The target was the archaeal ribonuclease VapC: MIIIDTDILIEIFDKKSEKGAEALKRVLESGEDISITAINLHEILYGLQKYAKPVMEVLRLPVLSYTKRDASLSAKIELEAESRGLPIRRTDAMIASIAINNGASLYTLDIKHFKPLEALGLKLFP

The starting binder was a nanobody, numbered here sequentially: EVQLVESGGGLVQAGGSLRLSCAASGFNFIILEADWYRQAPGKQRVVVASILVWIGIEYSNSVKGRFTISRDNAKNTVYLQMNSLKPEDTAVYYCAAYILGPTGRISKYWGQGTQVTVSS

Nothing was measured at the bench; every structure and every effect on binding was a model's prediction.

## Mutant 1: L52V, W54E, I55V

We begin in the binder's CDR2, where L52 rested on target A21, W54 lay against target I12 and K16, and I55 grazed K16. Once L52V, W54E and I55V were introduced, the nanobody became a tighter binder in the prediction, and this was now the working design.

E54 formed a salt bridge with target K16, V52 reached target L24 as well as A21, and V55 met target S17 and E18. Pairing a carboxylate with that lysine may have helped, though the three mutations shared the credit.

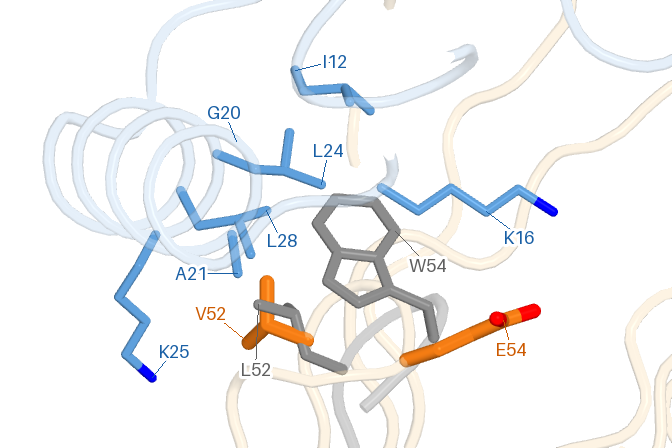
W54E and L52V, with old side chains in gray, new ones in orange, and target residues including K16, A21 and L24 in blue. Dashes in these pictures mark polar contacts in a single prediction; the text counts only contacts that most of the models share.

## Mutant 2: L32W, V53L, V55R

Binder L32 touched target L24 and L28, V53 touched target K16 and A21, and V55 lay on target S17 and E18. Together, L32W, V53L and V55R probably impaired binding, according to the model, and were dropped.

W32 hydrogen-bonded to the backbone of target L24 and extended to V27 and I34. L53 met target I12, A21 and L24, while R55 sat against target K16. Crowding, or arginine beside lysine, may have outweighed the added contact.

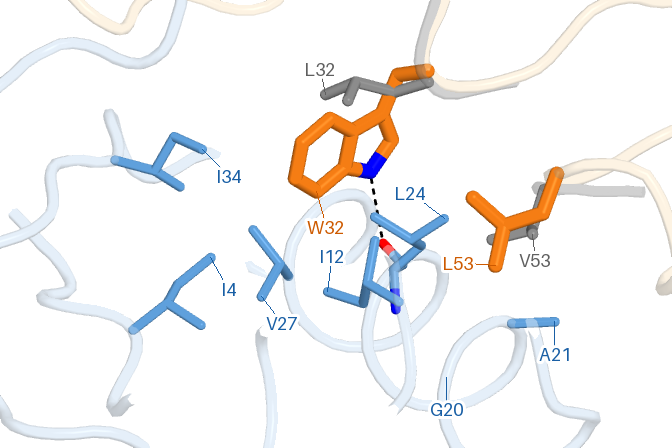
V53L and L32W among target I12, A21, L24, V27 and I34.

## Mutant 3: G56S, I57T, G101L

Binder G56 only brushed target A21, and binder I57 and G101 had no lasting partners. After G56S, I57T and G101L, the binder was predicted to bind tighter, and all three entered the working design.

S56 hydrogen-bonded to target E18 and K25, while T57 and L101 still made no steady contact. A hydroxyl can both donate and accept, so serine was the likeliest contributor, although it was never added alone.

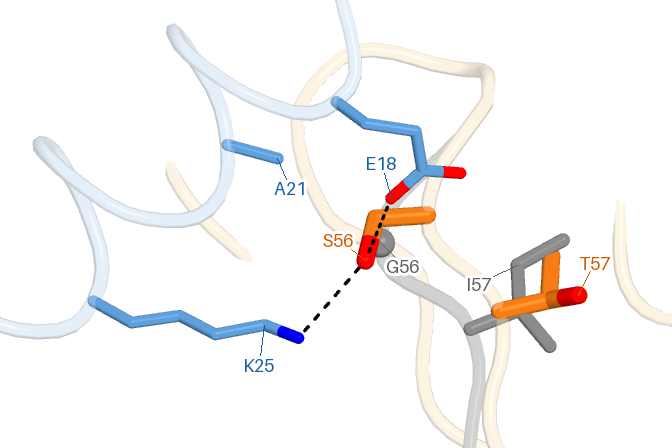
G56S and I57T, shown with target E18, A21 and K25.

## Mutant 4: I30Q, V53L, G104L

Binder I30 leaned on target E57, R60 and L61, and V53 on target I12, K16 and A21. G104 shared a backbone hydrogen bond with target I34. The binder bearing I30Q, V53L and G104L was predicted to engage the target far less tightly than the working design.

The model could not place this mutant reliably, so there were no contacts to explain the loss.

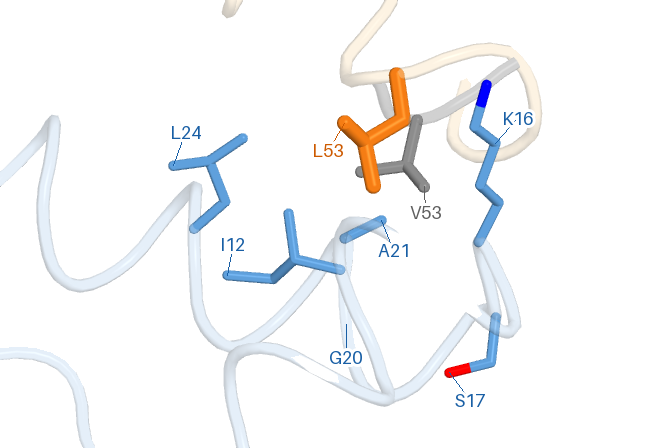
V53L, shown with target I12, K16, A21 and L24.

## Mutant 5: I106V

Over in CDR3, binder I106 sat against target L28. With I106V in place, the binder was expected to bind about the same, and the working design kept isoleucine.

V106 touched target I34 instead. Apparently a shorter branched side chain could trade one hydrophobic neighbor for another at little cost.

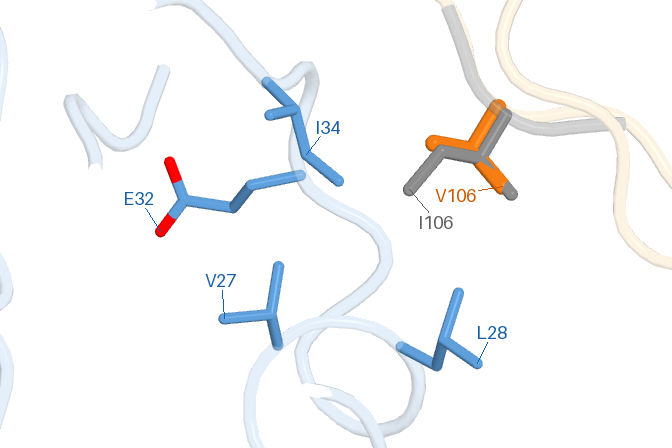
I106V near target V27, L28, E32 and I34.

## Mutant 6: I30Y, S56N, P102Y

Recall that binder I30 touched target E57, R60 and L61, and S56 bonded to target E18 and K25. Binder P102 just grazed target P62. Set against the working design, I30Y with S56N and P102Y came out far weaker in predicted binding.

N56 kept the hydrogen bonds and Y102 stayed peripheral, but Y30 now lay on target F13 and E57, and binder N28 lost target R60. Perhaps the ring pulled CDR1 away from target R60 and L61.

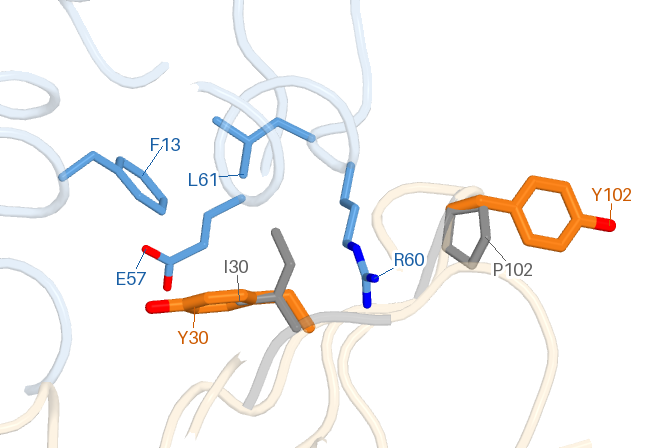
I30Y and P102Y, shown with target F13, E57, R60 and L61.

## Mutant 7: N28T, V55F, R105K

Binder N28 rested on target R60, V55 skimmed target K16 through E18, and R105 skimmed target D33. Once N28T, V55F and R105K went in, the modelled nanobody became a much weaker binder.

T28 and K105 behaved like their predecessors. F55 pressed on target K16 and S17, while binder V53 lost target I12 and S56 lost its bond to target K25. The bulky ring may have shifted CDR2.

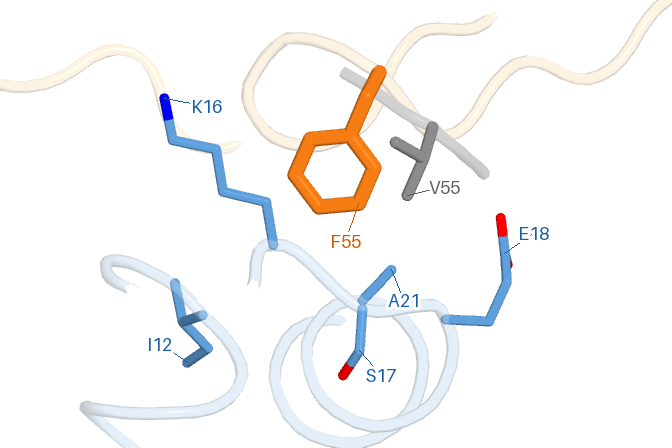
V55F beside target K16, S17 and E18.

## Mutant 8: V55G, E58D, Y98R

Binder V55 made only glancing contact, but E58 formed a salt bridge with target K25, and Y98 covered target L28. V55G, E58D and Y98R probably impaired binding severely, by the model's estimate.

G55 and D58 had no steady partners, R98 stayed on target L28, and binder V52 lost target A21 and K25. Aspartate was plausibly too short to reach the lysine, though a floppier loop or a charge against leucine could also have mattered.

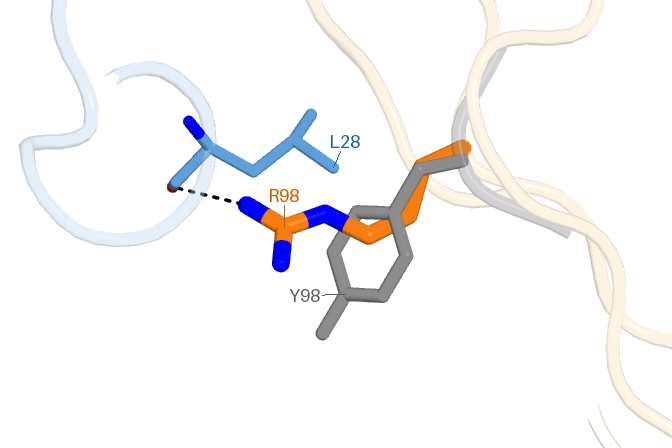
Y98R beside target L28.

## Mutant 9: E33K

Now to CDR1, where binder E33 lay against target L28. After E33K, the binder was computed to bind tighter, and lysine joined the working design.

K33 touched the same leucine and gained no new partner, so the contacts did not explain the improvement. Longer-range attraction to acidic target residues was one possibility.

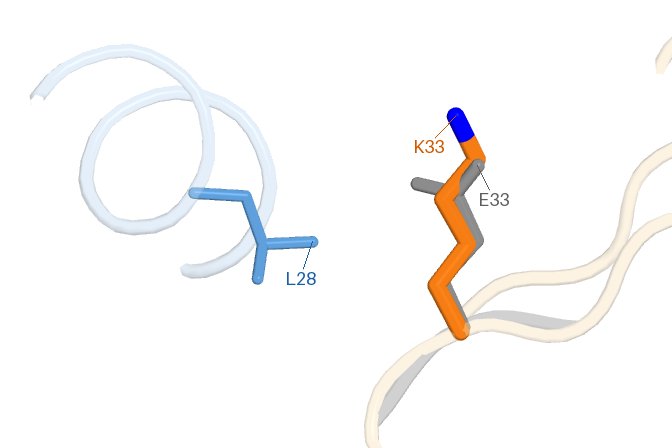
E33K beside target L28.

## Mutant 10: V53I, V55Q, G104M

Binder V53 sat among target I12, K16 and A21, V55 touched target S17, and G104 held the backbone of target I34. The binder bearing V53I, V55Q and G104M was modelled as engaging the target far less tightly than the working design.

Yet I53 added target G20 and L24, and M104 kept the backbone bond while reaching target S35, P62 and L64. Q55 only grazed target K16, and binder L32 lost target L24. The larger side chains may have disturbed the surrounding fit.

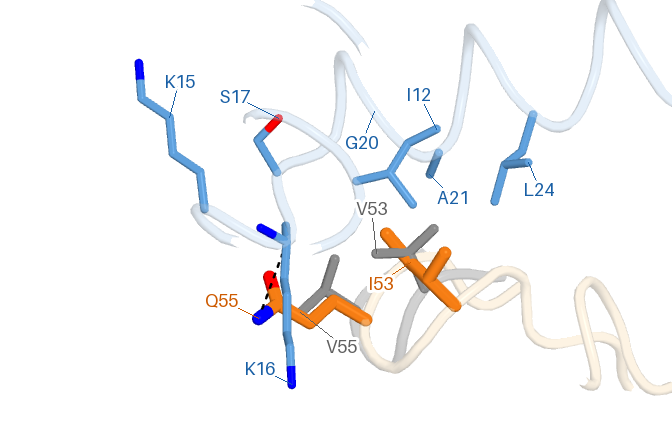
V53I and V55Q among target I12, K16, S17, G20, A21 and L24.

## Mutant 11: V53A, G104L, I106V

Binder V53 and G104 started from those same contacts, with I106 on target L28. With V53A, G104L and I106V in place, the binder was expected to bind much worse.

A53 merely brushed target A21 and L24, L104 lost the backbone bond to target I34, and V106 touched I34. Since I106V alone had been neutral in an earlier background, suspicion fell on an underfilled site at 53 and the missing bond at 104.

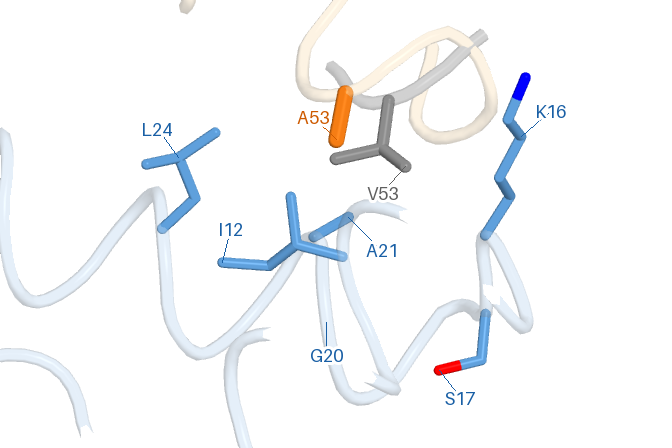
V53A, shown with target I12, K16, A21 and L24.

## Mutant 12: K33E, E54W, T103G

Binder K33 touched target L28, E54 paired with target K16, and T103 grazed target P62. Compared with the working design, the reversions K33E and E54W, together with T103G, gave far weaker predicted binding.

W54 still touched target K16 but could form no salt bridge, and G103 remained marginal. E33 gained a salt bridge to target K25, while binder V52 and S56 lost that lysine. The new pairing apparently could not repay what CDR2 had given up.

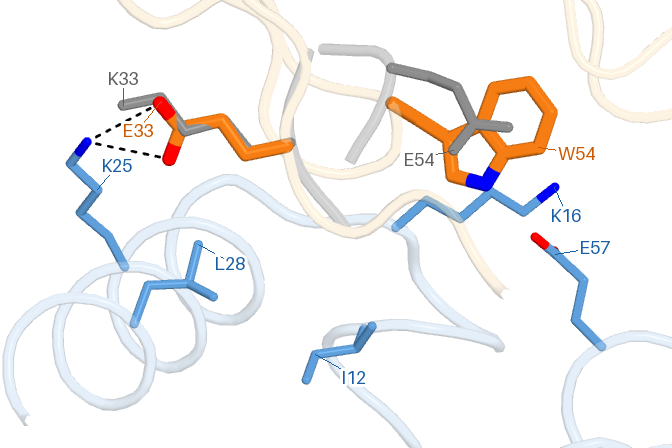
E54W and K33E, shown with target I12, K16, K25 and L28.

## Mutant 13: I106L

Here binder I106, on target L28, was exchanged for its isomer. Once I106L was introduced, the nanobody became a far weaker binder in the prediction.

L106 still touched target L28, so the contacts offered no explanation. Because valine had been tolerated, this position may have preferred branching at the beta carbon, which leucine lacks.

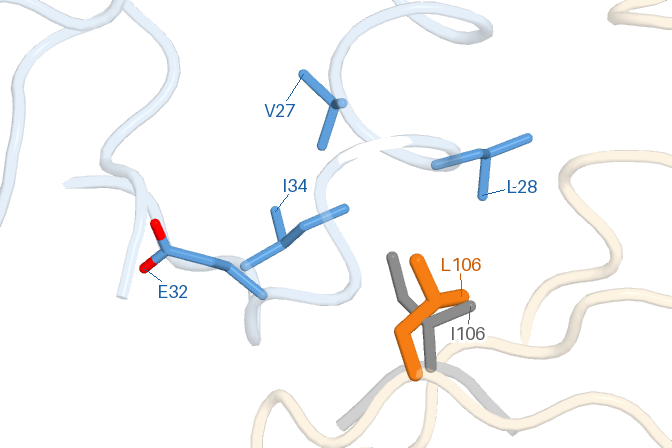
I106L near target V27, L28, E32 and I34.

## Mutant 14: V52E

Binder V52 nestled against target A21, L24 and K25. In the model, V52E probably impaired binding, and by a wide margin.

E52 only skimmed target A21, L24 and L28, and binder S56 lost its hydrogen bonds to target E18 and K25. No salt bridge to that lysine appeared. This largely nonpolar helix face likely offered a carboxylate little return for shedding water.

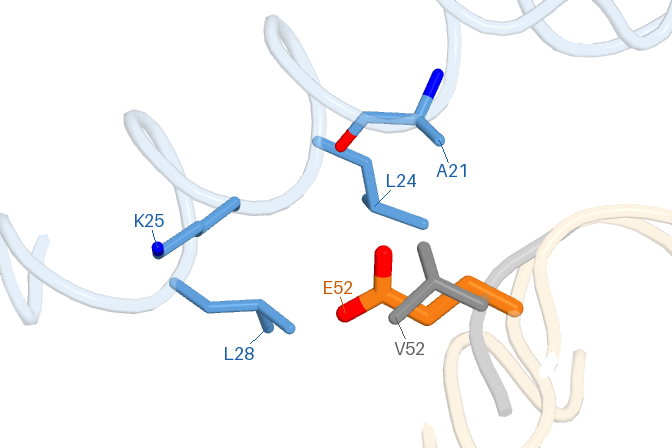
V52E facing target A21, L24, K25 and L28.

## Mutant 15: L32Y, V55T, S56Y

Binder L32 touched target L24, V55 touched target S17, and S56 bonded to target E18 and K25. After L32Y, V55T and S56Y, the binder was predicted to bind much more loosely.

Y32 spread across target F13, L24, L28 and L61, and binder K33 gained a salt bridge with target E29. But T55 only grazed target K16, and Y56 lay on target E18 and A21 without serine's hydrogen bonds. The rings may have been too large to preserve the fit.

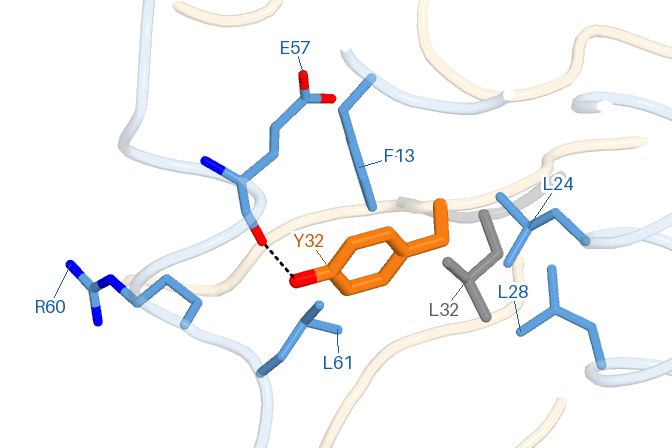
L32Y among target F13, L24, L28, E57 and L61.

## Mutant 16: E58T, G104H, R105H

Binder E58 paired with target K25, G104 bonded to the backbone of target I34, and R105 brushed target D33. The binder bearing E58T, G104H and R105H was computed to engage the target less tightly than the working design.

H104 kept the backbone bond and added hydrogen bonds to target I34 and S35, and H105 bonded to target D33. T58, however, lost the salt bridge, which may have cost more than the histidines supplied.

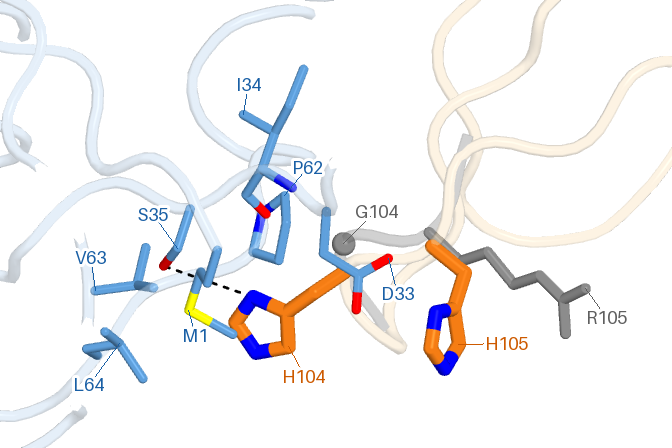
G104H and R105H near target M1, D33, I34, S35, P62 and L64.

## Mutant 17: K33R

Binder K33 rested on target L28. With K33R in place, the modelled binder plausibly bound about the same, so lysine stayed.

R33 touched that leucine too. With arginine matching lysine, and lysine ahead of glutamate, charge seemed to matter more than shape.

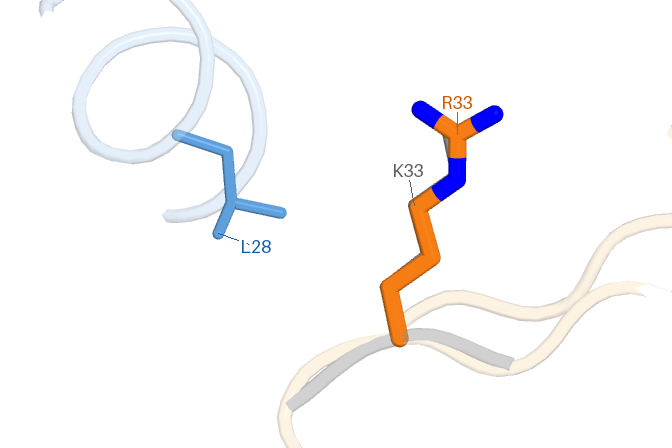
K33R beside target L28.

## The resulting design

The best design was mutant 9, which carried E33K, L52V, W54E, I55V, G56S, I57T and G101L. It was predicted to bind far better than the start, with a confidently modelled interface.

Its sequence was: EVQLVESGGGLVQAGGSLRLSCAASGFNFIILKADWYRQAPGKQRVVVASIVVEVSTEYSNSVKGRFTISRDNAKNTVYLQMNSLKPEDTAVYYCAAYILLPTGRISKYWGQGTQVTVSS

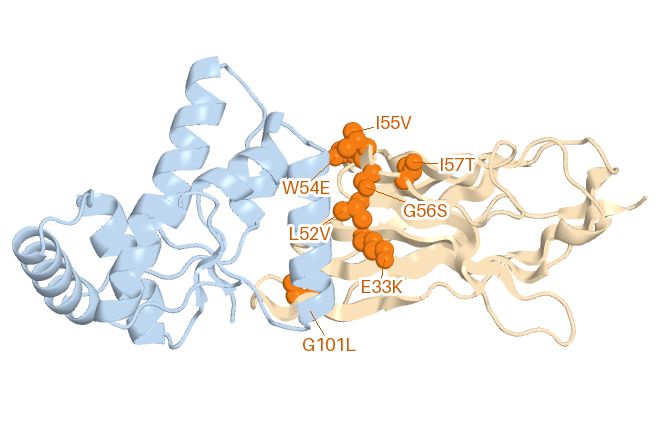
The whole final complex, with the target in pale blue, the binder in pale orange, and side chains that differ from the start as orange spheres.

So what did VapC want from a binder? In CDR2, the predictions favored compact hydrophobic residues, V52 and V53, against target I12, A21 and L24. Around them they favored polar partners: E54 for target K16, S56 for target E18 and K25, and the reach of E58 for target K25.

Elsewhere they favored binder N28 and I30 by target R60, L32 on target L24, and a positive side chain at binder position 33. Binder Y98 and a beta-branched residue at 106 served the patch around target L28, while L100 and the backbone of G104 held target I34.

The predictions argued most directly against glutamate at binder position 52 and leucine at 106. Aromatics at binder positions 30 and 32, resizing 53, shortening 58 and replacing G104 also fared poorly, though always alongside other mutations. Overall, they favored modest side chains and well-placed charges over extra bulk, even when that bulk touched more of the target.